The target was an immunity protein 40 domain-containing protein from Pseudomonas, possibly a single domain of it. The site was a mostly helical surface mixing hydrophobic and charged side chains, and the binder was a nanobody. Every structure and binding outcome here was computed, not measured.

Target sequence: MVIFWSEEIDAILDAGDSLESSGVRNWALTPVQAIDAIVRLSDAGVAILGGDVYVLGLGHVEQDYNSWFCNKDNFESEADFVVRSALEAREYVECYGVSNDGVFFALVPRA

Starting nanobody: QVQLQESGGGLVQAGGSLRLSCAASGNIYSIPAVGWYRQAPGKEREFVAAIFRDGDTFYADSVKGRFTISRDNAKNTVYLQMNSLKPEDTAVYYCASKALGYWGQGTQVTVSS

Co-folded model of the target and the binder:
């Protein structure tokens, strides 16, 4: 079994389509799958450092080079960072998914 | 094309209360989440609280139990009720949709000891 992040994190993210064929050790999640994964990562105490947007092209998902980042602030607790990173990820996914059809998200967990 | 405008800031003694308002010029329901952020002089802007359009709320640990975020869709407005204020809460408070890049101009809250 090939682990990309950890057994626990991979079990959450593998709801999406594998990006291994594109050389990326991650999964492309639909907006609904991404929101569910964000909740489950947050419940597991795993912060989300950001993510990348993918679009359907030529019969497969391709990176469209839109992304977001969420860095921990200097005096922010780990628990606060988990909460803030999840809300920022969810906001990005909902904003982007409403405006665009055929988009997918690869989440970058703090592993 | 939504503009956000904060109001309700001011000077208050420690232990007091203030209620901040964030009025939207467009349909606030088109924004998935509205948050409050604050910046004290010489510090980085920090997250305070956020509310999603489905009603879910999020708070920083430093404000839990003292601050309450809420929304009134009929008034197109998000509120931050701030109770038990401390001098450490002194900052410029911004309402925002960080993902969409919409930020208000900020409202000053000053808590004297």
């Amino acid at each position: 079994m090939v682990i990309f992040w950890s057994e626990e994190i991979d079990a959450i993210l593998d709801a999406g389509d594998s990006l291994e064929s594109s050389g990326v050790r991650n999964w492309a999640l639909t907006p609904v799958q991404a929101i569910d994964a964000i909740v489950r990562l947050s419940d597991a105490g795993v912060a989300i450092l950001g993510g990348d947007v993918y679009v359907l092209g030529l019969g497969h998902v391709e990176q469209d080079y839109n992304s977001w980042f969420c860095n921990k602030d200097n005096f922010e607790s780990e628990a606060d960072f988990v909460v803030r990173s999840a809300l920022e990820a969810r906001e990005y996914v909902e904003c982007y998914g409403v405006s665009n059809d055929g988009v997918f998200f690869a989440l970058v967990p703090r592993a | 094309q939504v503009q956000l405008q904060e109001s309700g800031g001011g000077l208050v003694q420690a232990g007091g209360s203030l209620r901040l308002s964030c009025a939207a010029s467009g349909n606030i329901y088109s924004i998935p989440a509205v948050g409050w952020y604050r910046q004290a002089p010489g510090k980085e802007r920090e997250f305070v609280a956020a509310i999603f359009r489905d009603g879910d709320t999020f708070y920083a640990d430093s404000v839990k139990g003292r601050f309450t975020i809420s929304r009134d869709n009929a008034k197109n407005t998000v509120y931050l009720q701030m109770n038990s204020l401390k001098p450490e809460d002194t900052a410029v408070y911004y309402c925002a949709s960080k993902a969409l890049g919409y930020w208000g101009q900020g409202t000053q809250v000053t808590v004297s000891s």

Numbering runs sequentially along each chain, without an antibody scheme. The site covered much of target A79 to C95, plus F75 in a loop. Each step was made on the baseline, meaning the best design so far, and swaps always refer to nanobody residues.

The first step was P32D in CDR1, and its predicted consequence for binding was a large loss. The proline had rested against target E94 and C95, while the aspartate variant could not be docked reliably. A negative charge beside E94 probably hurt, as may the loss of proline's backbone rigidity.

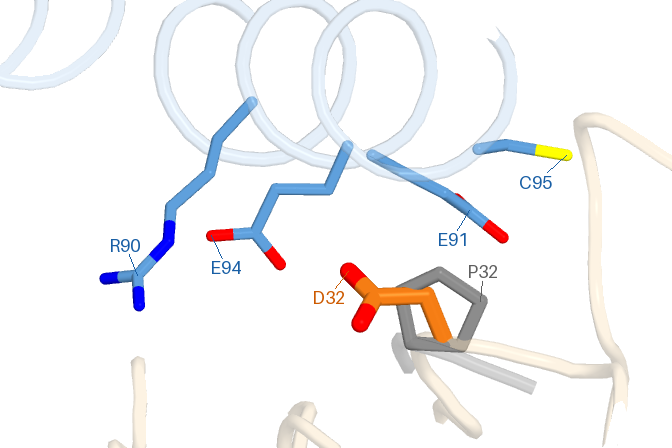
P32D near target R90, E91, E94 and C95, with the old side chain gray, the new one orange and target residues blue. In every panel, a dashed line is a polar contact in that particular model; the text follows the consensus of the predictions, so the two can differ.

The binder bearing R53N in CDR2 was predicted to perform like the baseline, which stayed in place. The arginine had only grazed target E94 and V98, and the asparagine made no lasting contact. Binder K98 also lost a backbone hydrogen bond to target E91, at no apparent cost.

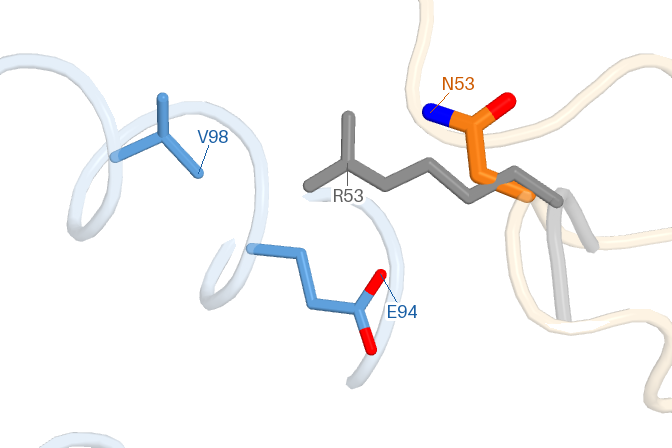
R53N with target E94 and V98.

With A99R in CDR3, modelled affinity held steady. Alanine had touched only target E91, whereas arginine added a backbone hydrogen bond to it and reached Y92 and C95. Binder K98 stopped packing against target E88, which may have offset those additions. The swap was not kept.

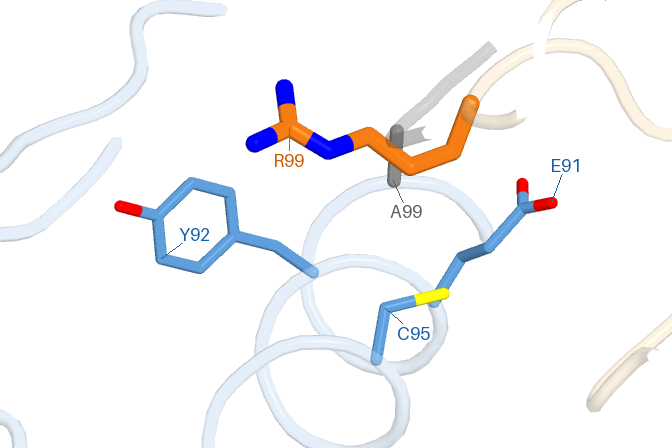
A99R with target E91, Y92 and C95.

Next came D54E and F58W together in CDR2, and their computed effect was unfavorable. D54 had formed a salt bridge with target R90, and F58 had covered target V83 and L87. The variant had no dependable binding mode. Either larger side chain could have spoiled the fit, and this step could not separate them.

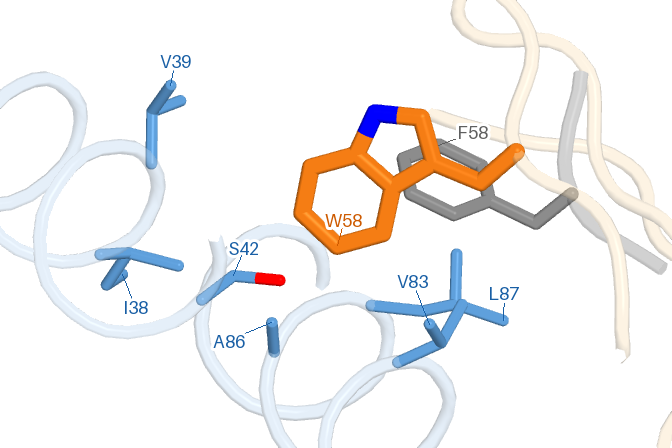
F58W with target residues including V83, A86 and L87.

Against the baseline, F52P in CDR2 ranked far lower for predicted binding. The phenyl ring had lain across target L87, R90, E91 and E94, and with proline the complex became uncertain. Proline removes the ring and a backbone NH, so it may have distorted the start of the loop.

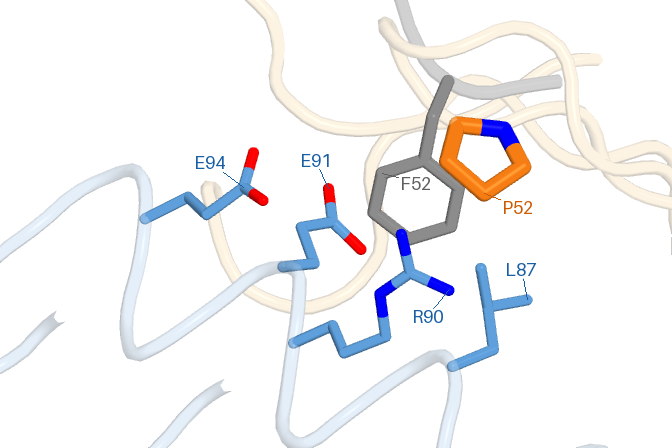
F52P with target L87, R90, E91 and E94.

Y59F in CDR2 brought a predicted gain and became the baseline. Both tyrosine and phenylalanine only brushed target V83, so the contacts did not explain why removing the hydroxyl helped.

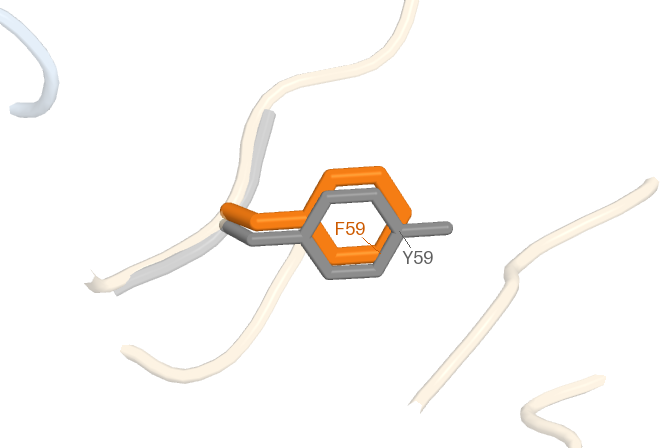
Y59F, with no target residue close enough to be drawn.

The binder carrying A33V in CDR1 underperformed the baseline in the predictions. Valine sat against target E91 just as alanine had, and binder F58 even picked up target A86. The contacts showed no clear cause, though a branched side chain may have been too bulky here.

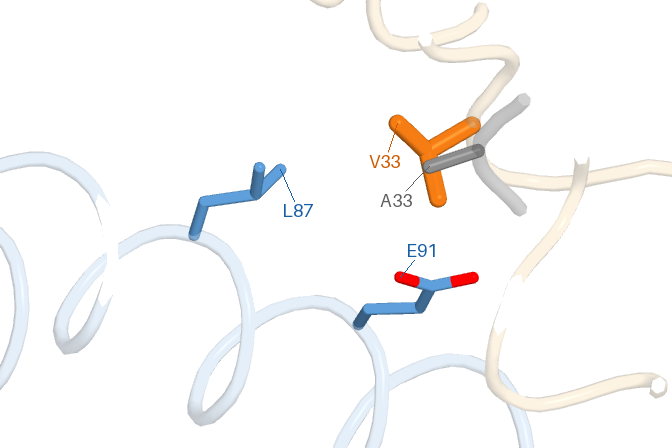
A33V with target L87 and E91.

When F58Y was introduced, expected affinity rose, and the swap was kept. Tyrosine preserved the packing on target V83 and L87 and extended it to A86, while binder D56 settled against target R90. An aromatic ring with a polar tip plausibly suited a hydrophobic patch bordered by an arginine.

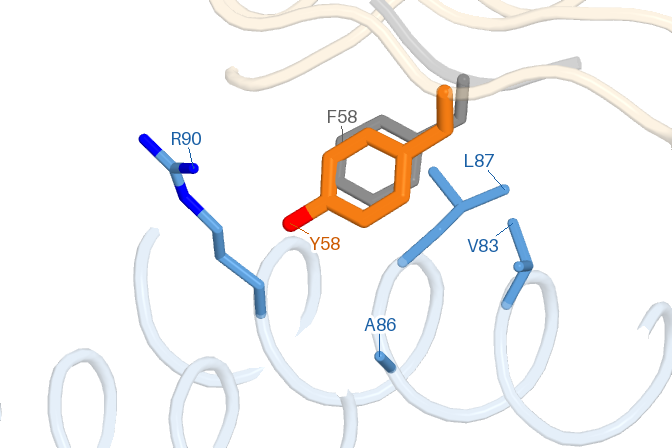
F58Y with target V83, A86, L87 and R90.

The computed effect of F52Y was strongly unfavorable. Phenylalanine had fitted among target L87, R90, E91 and E94, but tyrosine left the model without a trustworthy placement. The same added hydroxyl that helped at position 58 perhaps had no room here.

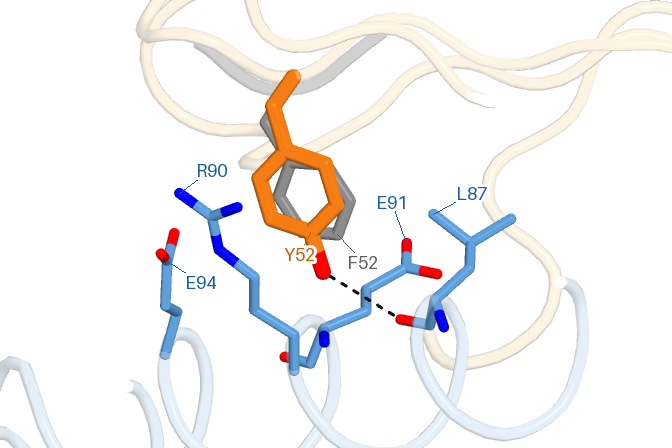
F52Y with target L87, R90, E91 and E94.

Compared with the baseline, Y58D came out far lower for modelled binding. The ring had covered target V83, A86 and L87, and without it no convincing complex emerged. A short, charged side chain was presumably a poor cover for those nonpolar residues, even with target R90 nearby.

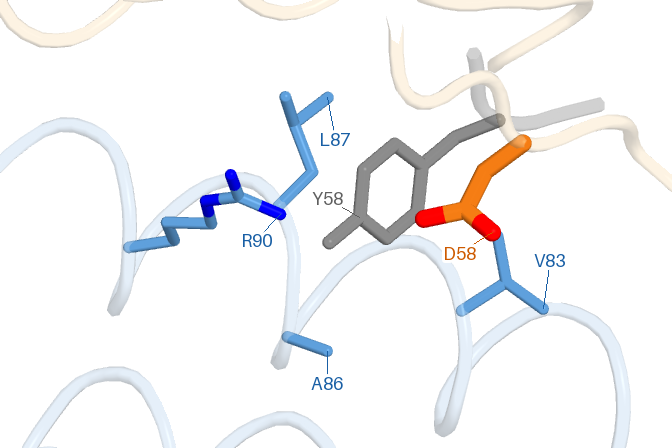
Y58D with target V83, A86, L87 and R90.

P32L meant a large predicted loss of binding. In place of proline's fit against target E94 and C95, there was no reliable arrangement to inspect. Leucine is uncharged, so repulsion could not account for both failures at this position. Proline's compact shape or its hold on CDR1 seemed a likelier common factor.

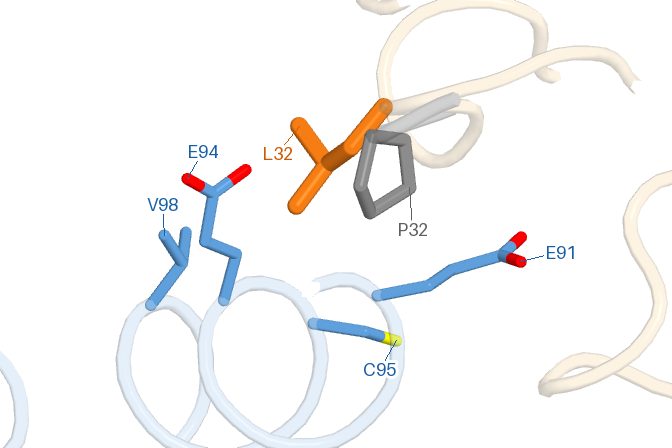
P32L with target E91, E94, C95 and V98.

The F52D binder was predicted to fall far short of the baseline, and its position on the target was unresolved. Aspartate gave up the ring's packing on target L87 and R90 and would have brought a negative charge close to E91 and E94.

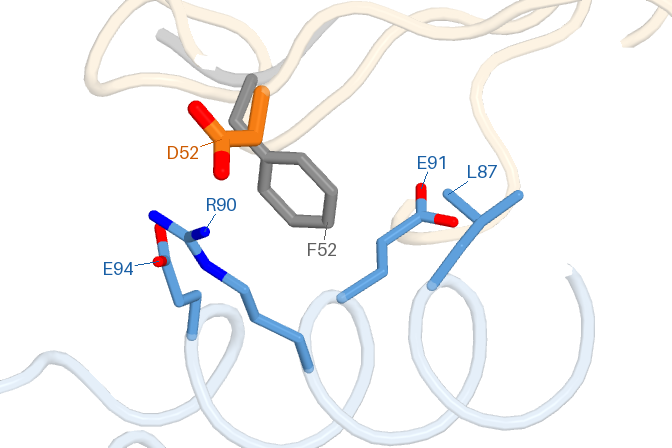
F52D laid onto the earlier design's pose, with target L87, R90, E91 and E94.

With F52V and A99V together, modelled affinity rose, and both were carried forward. V52 touched only target R90, and binder Y58 gained a hydrogen bond to that arginine. V99 lacked the backbone hydrogen bond to target E91 that alanine showed in this baseline, but packed against both E91 and Y92. Binder E44 also no longer sat near the like-charged target D73.

Neither swap could be credited alone. Still, position 52 evidently did not need a ring in this setting, and a nonpolar side chain that leaves the backbone NH intact may have been enough.

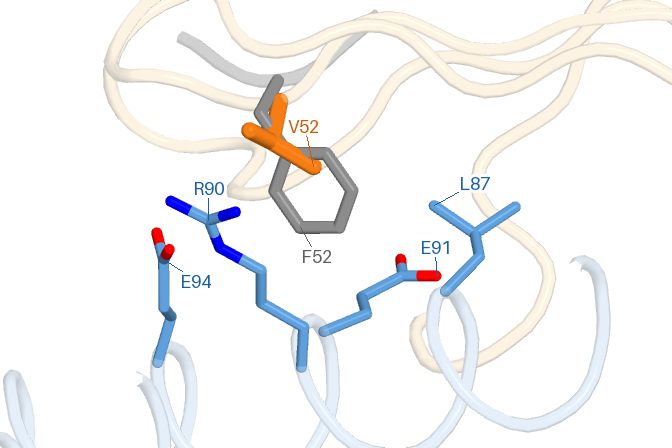
F52V with target L87, R90, E91 and E94.

Pairing P32N with K98R in CDR3 had a strongly unfavorable computed effect. Proline had by now been touching target E91, E94 and C95, and asparagine kept only E94. R98 retained lysine's salt bridge with target E88 but lost the packing against it, and binder R53 lost a salt bridge to target E94. Earlier results made the proline swap a suspect, but K98R was never tried alone.

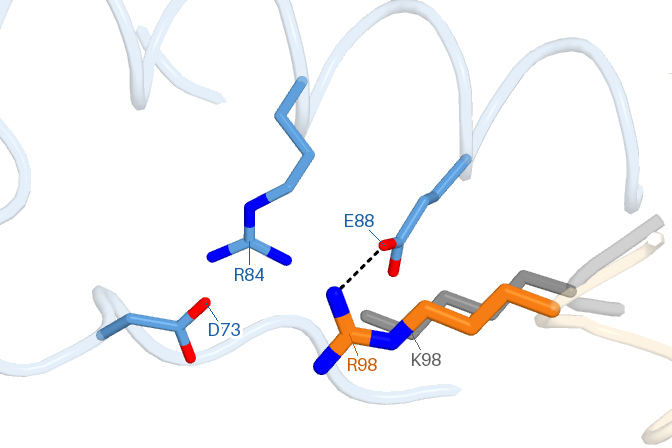
K98R with target D73, R84 and E88.

A50G in CDR2 ranked above the baseline for predicted binding and replaced it. Alanine had pressed on target L87, which glycine hardly reached, while framework F47 gained contact with target V83. Removing the methyl may have let the helix settle closer. The gain came even though binder R53 lost its salt bridge to target E94 and binder D56 its packing on target R90.

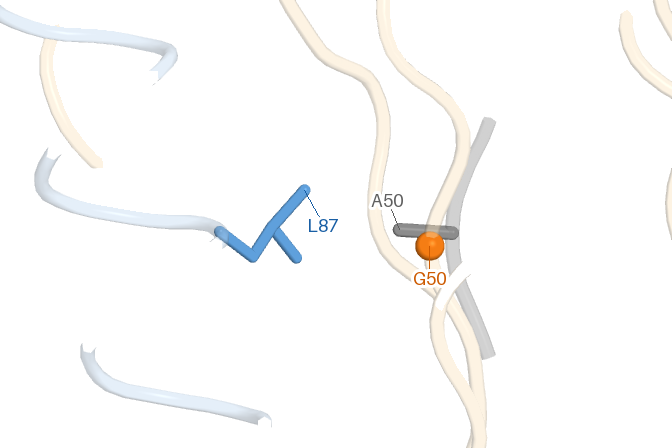
A50G with target L87.

S97I in CDR3 made no real difference to predicted binding and was set aside. Serine's hydrogen bond to target E91 gave way to a glancing contact. Binder R53 gained a backbone hydrogen bond to target E94, while binder P32 drew away from E91 and E94. The serine's bond thus looked dispensable or replaceable.

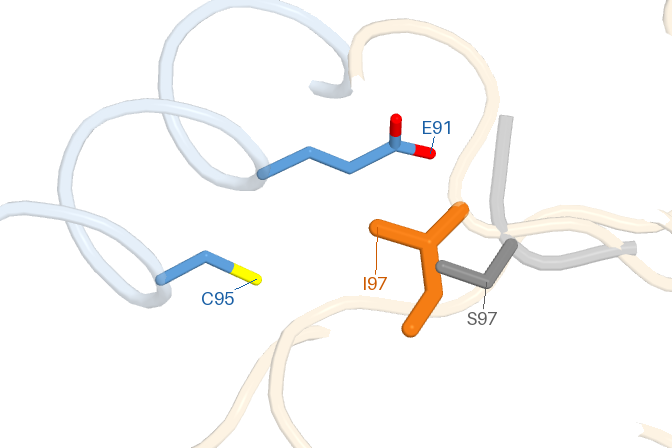
S97I with target E91 and C95.

The binder with A33S matched the baseline in the predictions, so alanine stayed. Serine kept the contact with target E91 and added a hydrogen bond to E94, but binder P32 lost its packing on the target. That this cost nothing overall hinted that the proline mattered more for loop shape than for its contacts.

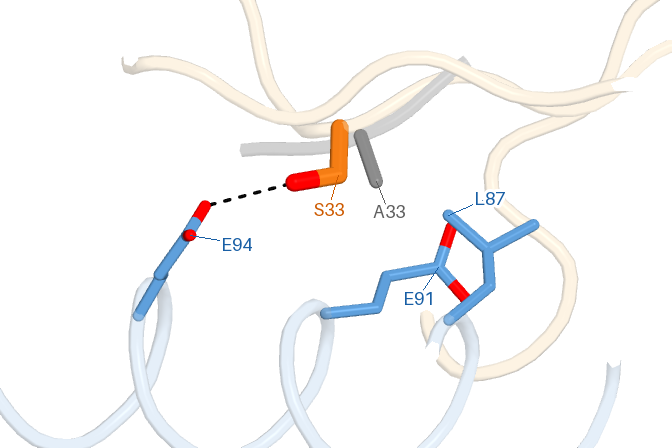
A33S with target L87, E91 and E94.

Once L100R was placed in CDR3, expected affinity rose, giving a new baseline. Both side chains lay against target C95, and no new salt bridge appeared. A positive charge may have suited the acidic surroundings, including target E91, but the contacts did not establish that.

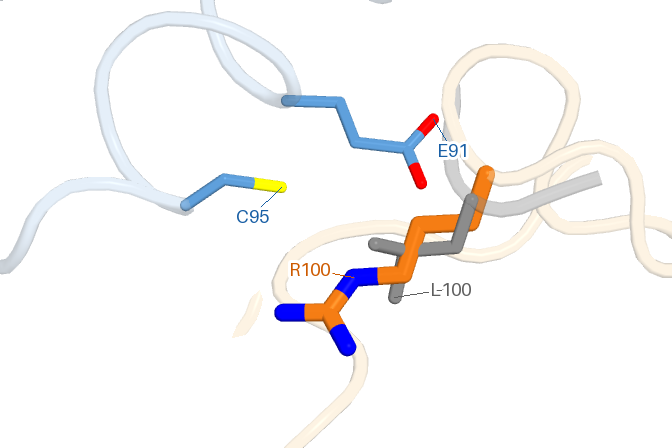
L100R with target E91 and C95.

F59Y, which restored the original tyrosine, had a neutral computed effect and was not kept. Either ring only skimmed target V83. The earlier advantage of phenylalanine may therefore have depended on the rest of the design at the time.

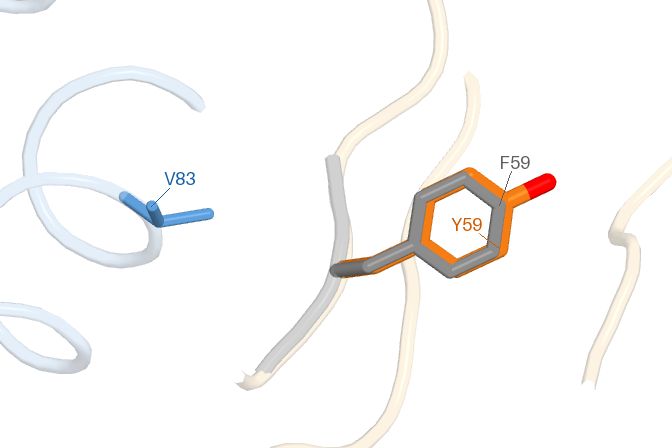
F59Y with target V83.

The best design overall carried A50G, F52V, F58Y, Y59F, A99V and L100R. Its predicted binding was far better than the starting nanobody's, and its interface was modelled with confidence.

Final nanobody: QVQLQESGGGLVQAGGSLRLSCAASGNIYSIPAVGWYRQAPGKEREFVAGIVRDGDTYFADSVKGRFTISRDNAKNTVYLQMNSLKPEDTAVYYCASKVRGYWGQGTQVTVSS

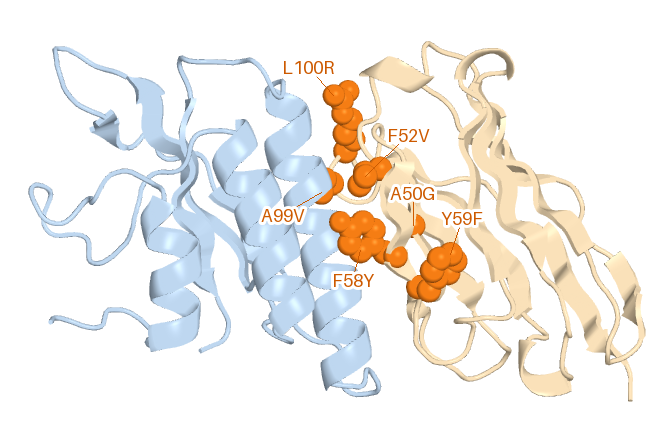
The whole final complex, with the target pale blue, the binder pale orange and side chains that differ from the start as orange spheres.

For this target, the predictions favored aromatic cover over its V83, A86 and L87 patch, supplied by binder F47 and Y58, with glycine at binder position 50. Target R90 was held by salt bridges from binder D54 and D56, a hydrogen bond from Y58 and packing from V52. In CDR3, the favored design paired K98 with target E88, laid V99 across E88, E91 and Y92, and put R100 against C95. The valines at 52 and 99 were supported only as a pair, and D54 and K98 were never changed alone.

In CDR1, the predictions favored keeping proline at 32 and a small residue, alanine or serine, at 33. They argued against aspartate at 32, 52 or 58, leucine at 32, valine at 33, and proline or tyrosine at 52. Binder positions 53 and 97 tolerated the swaps tried, and the preference at 59 was inconsistent.